# Side-chain substitutions in a minibinder against a bacterial thiol:disulfide interchange protein

The target was a bacterial thiol:disulfide interchange protein, or possibly one domain of it.

Target sequence: MSSSNVLGNSNSQPQPPSDPAPASGRGILHRLWQAFWLTFLVVSLAYAWYCFYVPSNSVVWAENYAAAQQQAVQSDKPIILFFTGDWCVPCRIMKRNVWADDEVAATVNAKFVPVMLDVNDPGAVDALKRYSVGSTPKTVVADKDGNVLRQRDGGITKSEFLDLLHLENGSGTEGL

Starting sequence of the 67-residue minibinder: DEELKKEVKILKIITFFRIIKIMLKMDYVNKNMMPYKIPKYLQKKYQKEFFENIIILIILNIIEELL

A model of the two together, with the target as the first chain:
Amino acid sequence: MSSSNVLGNSNSQPQPPSDPAPASGRGILHRLWQAFWLTFLVVSLAYAWYCFYVPSNSVVWAENYAAAQQQAVQSDKPIILFFTGDWCVPCRIMKRNVWADDEVAATVNAKFVPVMLDVNDPGAVDALKRYSVGSTPKTVVADKDGNVLRQRDGGITKSEFLDLLHLENGSGTEGL
Amino acid sequence: DEELKKEVKILKIITFFRIIKIMLKMDYVNKNMMPYKIPKYLQKKYQKEFFENIIILIILNIIEELL
């Protein structure tokens, strides 16, 4: 009857079932699953490293705001206030790309009194109120009396920072 | 055995969303820093939670491969 029918030459058709391939569909899905999770892990760790990387710099920071004011009066130099905070990605980017740059450090050390103020420290409260600091980072260039000459909210590049230091009245501009 | 494999996959998905939530909290804190009143321990707390969940995810990946 049907067996005579061709024996199975139709059986050879089932040979295309050398398509163990159905199983390979699952193998591919498993490899995609693994790749997704490994990629997620790598990206997550890279993000964490990027968030926390802060190199050293050669800027000679004043100890606190009061010391910076005193130094500015004594040396007749303007003050640069850098407001930073814990867990501030743009702040860390500026610390890495601006403050750690040797050209920036040379200019700042020669012509300004720099101070870094952590918005989470109680010692920064007076400066935060005086300069109306609402978010970090913020860069303020003030004269020796504390009056704002120039300021920028948010993260800025090295070239934008050096432009900020260019003061027209002969105070602090010659270092650019 | 099969139930364990299913549980591991579910736990990985739960851990994935926990990590995403922590990353969003980290980003929010970084962009909306309140002056002087944000406790420094909050930043360390989110860092700790983030790495704990990363370790959990690594362990789950290893367990899934062993199954």

The site comprised a largely hydrophobic helical stretch of the target, from W33 to F52, and a more polar region of loops around target W87. The binder lay across both with two helices. All structures and binding effects described here, however plausible, were computed rather than measured. Each variant was made from the baseline, meaning the best design up to that point.

(1) E64L appeared to impair predicted binding and was dropped. In the binder's second helix, E64 had rested against target W33 and hydrogen-bonded to it. Leucine cannot form that bond, a possible cause of the loss, although the variant could not be placed reliably on the target.

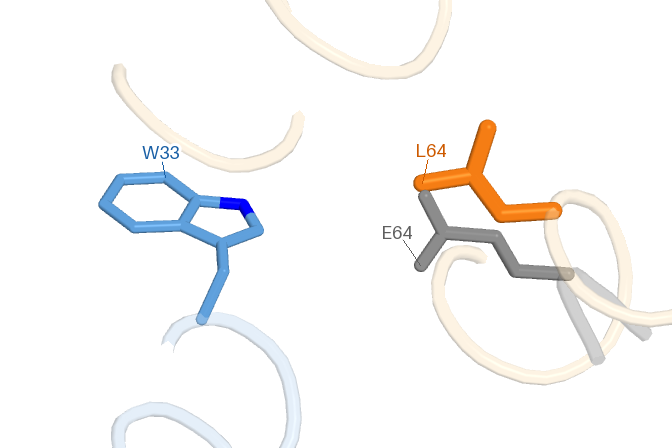
Binder substitution E64L beside target W33, with the old side chain in gray, the new one in orange and the target in blue. These views use one predicted model apiece and draw its polar contacts as dashes; a bond that most other predictions lack is treated as absent in the text.

(2) P39Q stabilized the modelled complex and entered the baseline. The proline, early in the second helix, had made no consistent contact, whereas glutamine hydrogen-bonded to both the backbone and the side chain of target T136. The binder shifted, bringing its M26, M33 and Y36 against target Y47, D153 and V119, respectively, while its F50 left target A48. The new polar anchor probably helped, as may the removal of a proline from a helix.

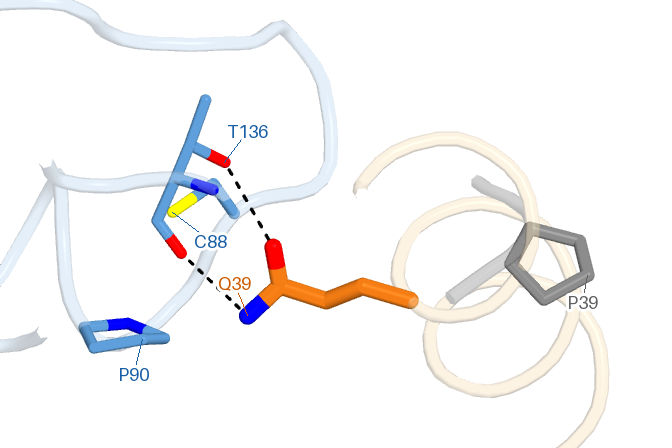
P39Q with target C88, P90 and T136, the old binder superimposed on the new pose.

(3) L57Q rendered the binder less sticky in the prediction and was discarded. Leucine had reached from the second helix to target W37, F40 and L41, of which glutamine kept only W37. Binder F50 regained target A48, but binder M26 lost target Y47. A polar amide presumably suited this greasy patch poorly.

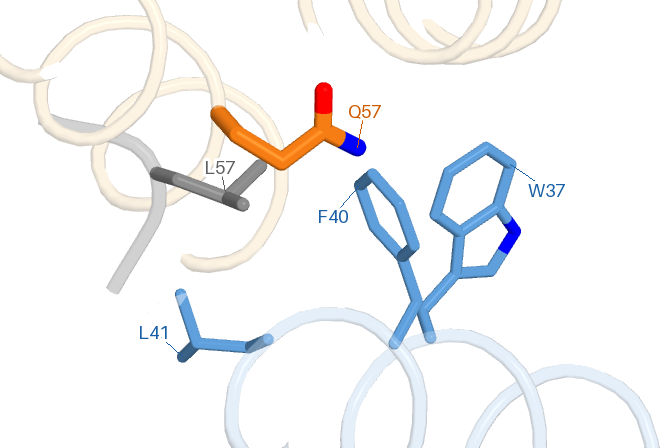
L57Q with target W37, F40 and L41.

(4) The outcome of P35D+F50D was a large loss in predicted engagement, and the baseline stood. Binder P35, in a loop, had only grazed target G134, while F50 in the second helix had lain against target S44. No dependable pose emerged. Placing a charge against the target helix may have been costly, but the two substitutions were not tested separately.

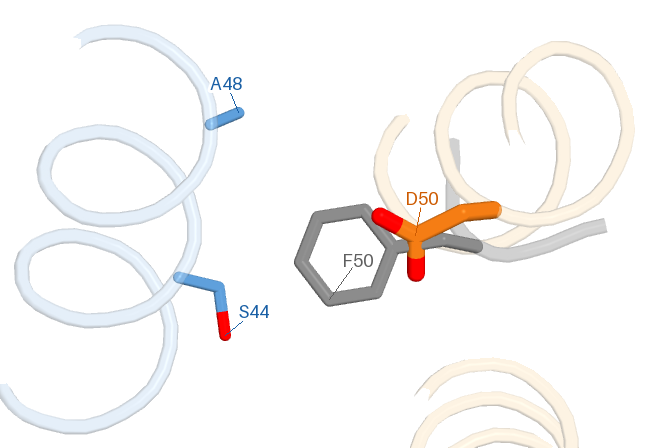
F50D with target S44 and A48.

(5) E64L, now made in the baseline carrying Q39, was predicted to bind far worse and was again rejected. As before, its pose was uncertain. The repeated loss suggested that the hydrogen bond to target W33 mattered in both backgrounds.

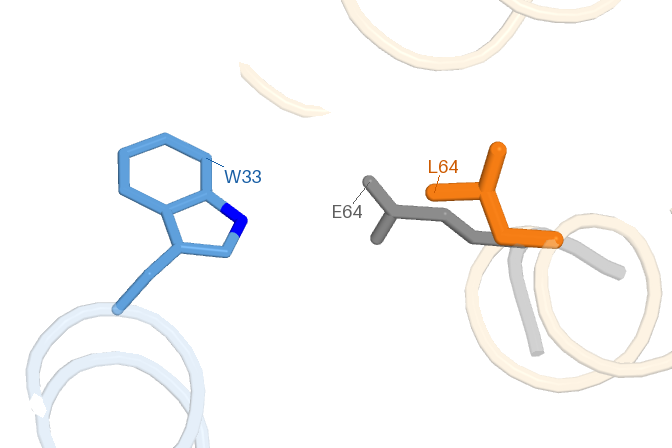
E64L beside target W33.

(6) Versus the baseline, I20D+I58Y bound far worse in the calculation and was set aside. Binder I20, in the first helix, had touched target F40, and I58, in the second, target L41. Either a charge or a bulky ring could have disrupted this nonpolar packing, but no trustworthy pose was available to suggest which.

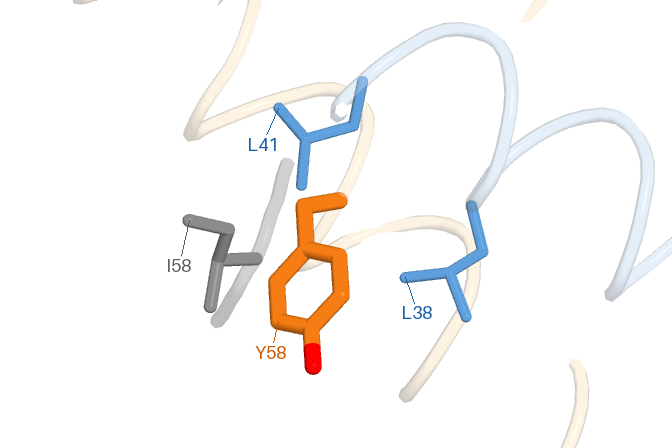
I58Y with target L38 and L41.

(7) K12I+I58M appeared to impair predicted binding severely and was not kept. Binder K12, in the first helix, had lain against target W37, and binder I58 against target L41. Lysine can cover an indole ring with its long chain while leaving its charge in water, which isoleucine cannot imitate. The new geometry was unresolved, however, and neither substitution could be blamed alone.

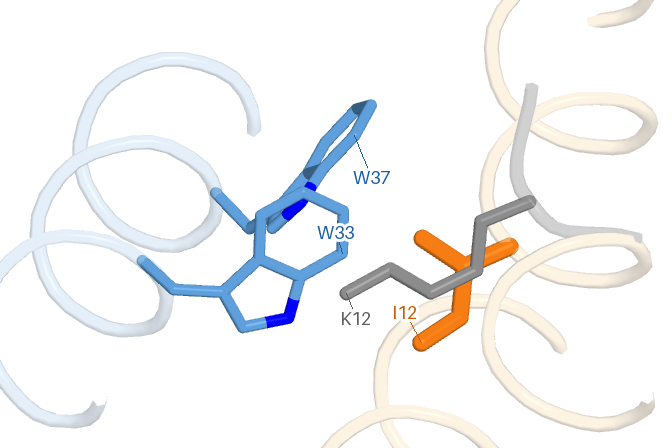
K12I with target W33 and W37.

(8) Y36Q destabilized the modelled complex, so tyrosine stayed. At the start of the second helix, Y36 had contacted target V119, G134 and S135 and shared a backbone-to-backbone hydrogen bond with G134. Glutamine retained only V119. Binder Q39 also lost its bond to the target T136 backbone, and binder M26 and M33 left target Y47 and D153. The ring thus seemed to help seat this end of the binder.

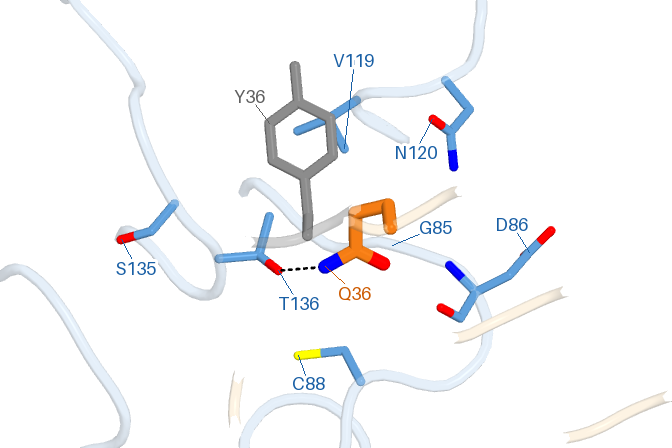
Y36Q among target residues including V119, N120, S135 and T136.

(9) F16M+F50Y made the binder much stickier in the prediction, and both substitutions were carried forward. In the first helix, methionine met the same target residues as phenylalanine had: F36, W37 and F40. Binder Y50 kept the contact with target S44, added a hydrogen bond to its backbone and reached target Y47. Binder I13 and I54 gained target W37 and S44, respectively, while binder M26 lost Y47. The added hydroxyl offered a likely explanation, although this pair did not isolate it.

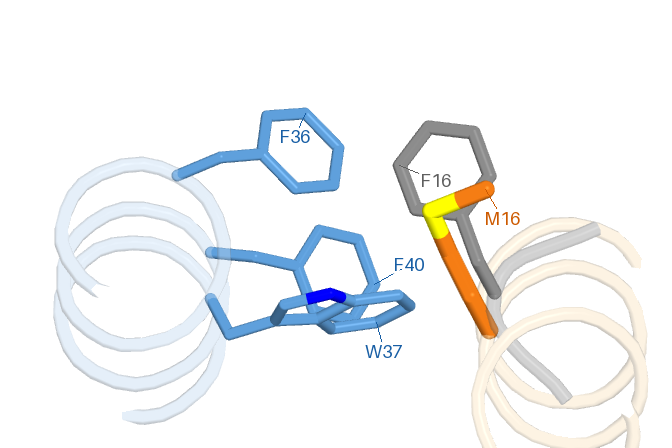
F16M with target F36, W37 and F40.

(10) For Y36A, the outcome was a large loss of computed engagement, leaving the baseline unchanged. Alanine held none of the tyrosine's contacts with target V119, G134 and S135. Binder Q39 and Q47 also lost hydrogen bonds to the backbones of target T136 and W87. A methyl group was presumably too small to brace the binder against these loops.

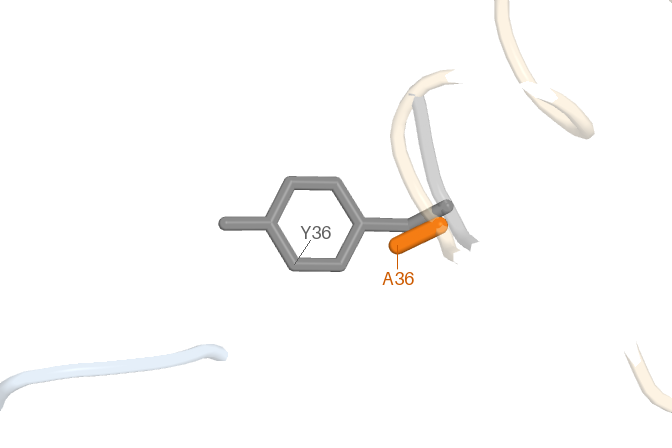
Y36A, with the old binder superimposed on the new pose.

(11) Relative to the baseline, Q39R was expected to bind far worse and was rejected. Arginine kept the hydrogen bond to the backbone of target T136 but lost the one to its side chain. Binder Y36 exchanged target G134 for N120, and binder Q47 lost its bond to the target W87 backbone. The compact glutamine amide, which can both donate and accept hydrogen bonds, probably fitted better than a long, charged donor.

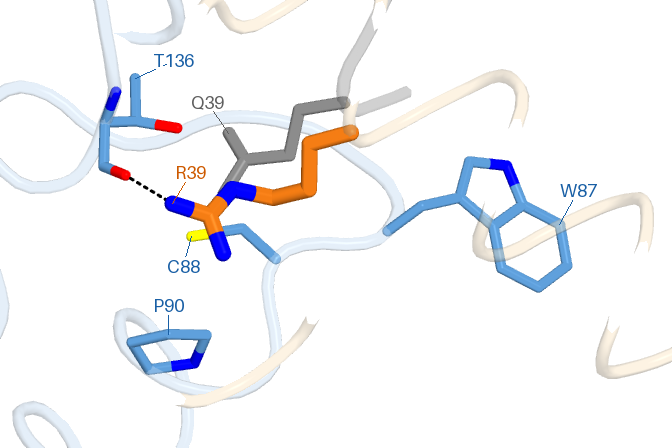
Q39R with target W87, C88, P90 and T136.

(12) I13L+Y36L bound far worse than the baseline in the model and was discarded. In the first helix, L13 kept target W37 but lost W33. Binder L36 touched target V119, L128 and G134, yet lacked the S135 contact and the backbone bond to G134, and binder Q39 lost its bond to the target T136 side chain. This was consistent with a preference for a ring at position 36, though I13L may have contributed.

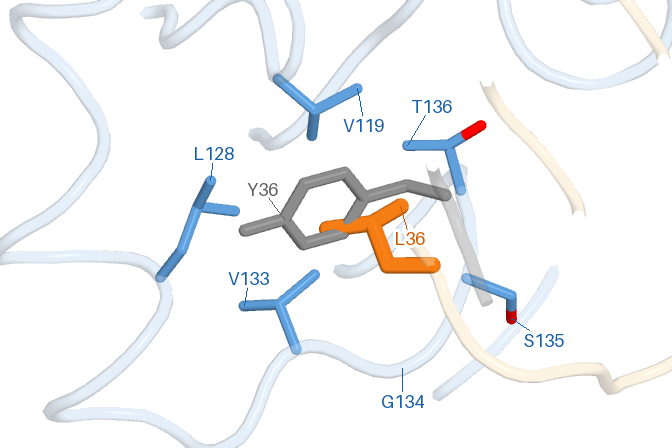
Y36L among target residues including V119, L128, G134 and S135.

(13) M16H appeared to weaken predicted binding sharply, and methionine was retained. It had nestled among target F36, W37 and F40, whereas the histidine variant could not be positioned with confidence. Burying a polar imidazole in this aromatic cluster was probably unfavorable.

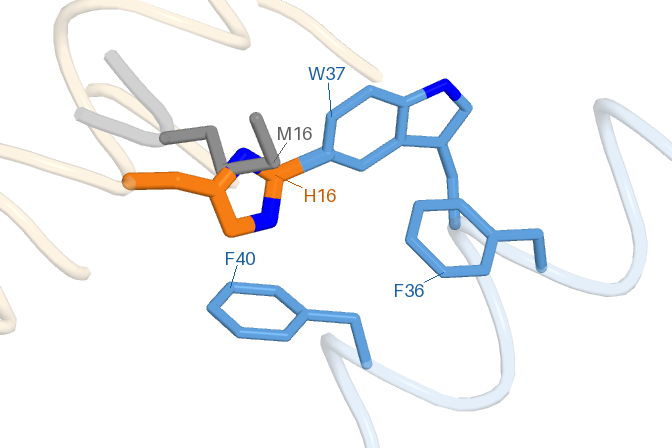
M16H with target F36, W37 and F40.

(14) K40E stabilized the computed complex and joined the baseline. Lysine, in the second helix, had leaned on target W87. Glutamate instead lay against target D86 and hydrogen-bonded to its backbone and to target N120, while binder K48 picked up W87. These gains apparently outweighed the repulsion expected between the two neighboring carboxylates.

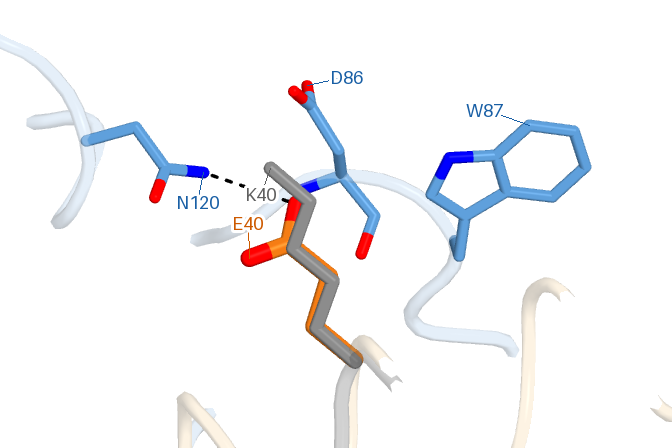
K40E with target D86, W87 and N120.

(15) M16F left the binder's predicted stickiness about the same, so M16 stayed. Both side chains contacted target F36, W37 and F40, although with phenylalanine binder I13 and E40 no longer packed against target W37 and D86. Either hydrophobic residue seemed adequate, which pointed to F50Y as the main source of the gain in variant 9.

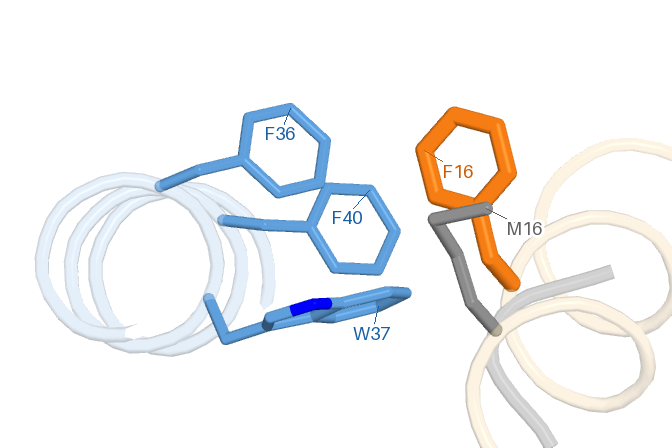
M16F with target F36, W37 and F40.

(16) The outcome of Y36W was essentially no change in modelled engagement, and Y36 was kept. Tryptophan reproduced the contacts with target V119, G134 and S135, including the backbone hydrogen bond. The position therefore appeared to need a broad aromatic surface more than the tyrosine hydroxyl.

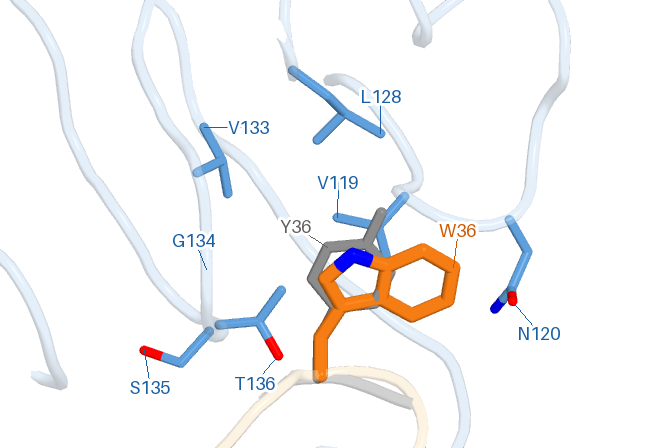
Y36W among target residues including V119, G134 and S135.

(17) E40Q was predicted to bind about as well as the baseline and was not adopted. Glutamine preserved the hydrogen bonds to target N120 and the D86 backbone, touched target G85 and removed the pairing of like charges. Hydrogen bonding, rather than negative charge, was thus the likely benefit at this position.

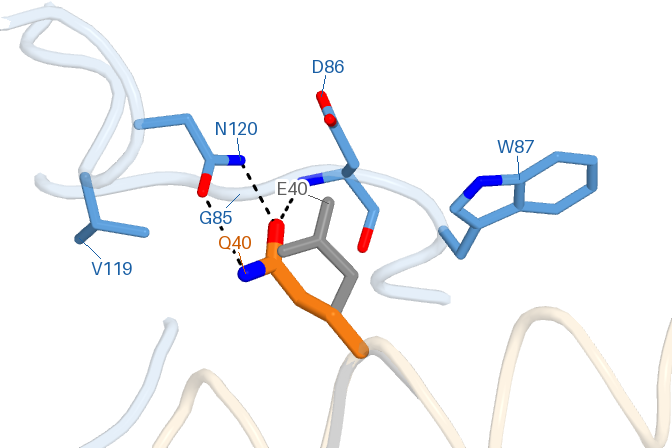
E40Q among target residues including G85, D86 and N120.

The best design carried F16M+P39Q+K40E+F50Y. It had a confidently modelled interface and was predicted to bind far better than the starting design.

Final sequence: DEELKKEVKILKIITMFRIIKIMLKMDYVNKNMMPYKIQEYLQKKYQKEYFENIIILIILNIIEELL

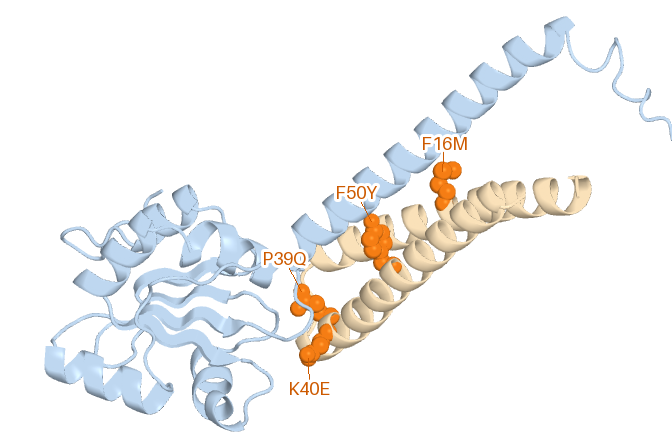
The final complex, with the target in pale blue, the binder in pale orange and the side chains that differ from the start as orange spheres.

Along the target helix, the predictions favored hydrophobic binder side chains: methionine or phenylalanine at 16, leucine at 57 and, on the weaker evidence of paired substitutions, the original isoleucines at 13, 20 and 58. Hydrogen bonds appeared to complement that packing, from glutamate at 64 to target W33 and from tyrosine at 50 to the target S44 backbone. At the target loops, the predictions favored a large aromatic residue at binder position 36, glutamine at 39 to engage target T136, and glutamate or glutamine at 40 to bridge target D86 and N120. They disfavored polar residues at binder positions 16 and 57, nonaromatic residues at 36, proline or arginine at 39, and leucine at 64.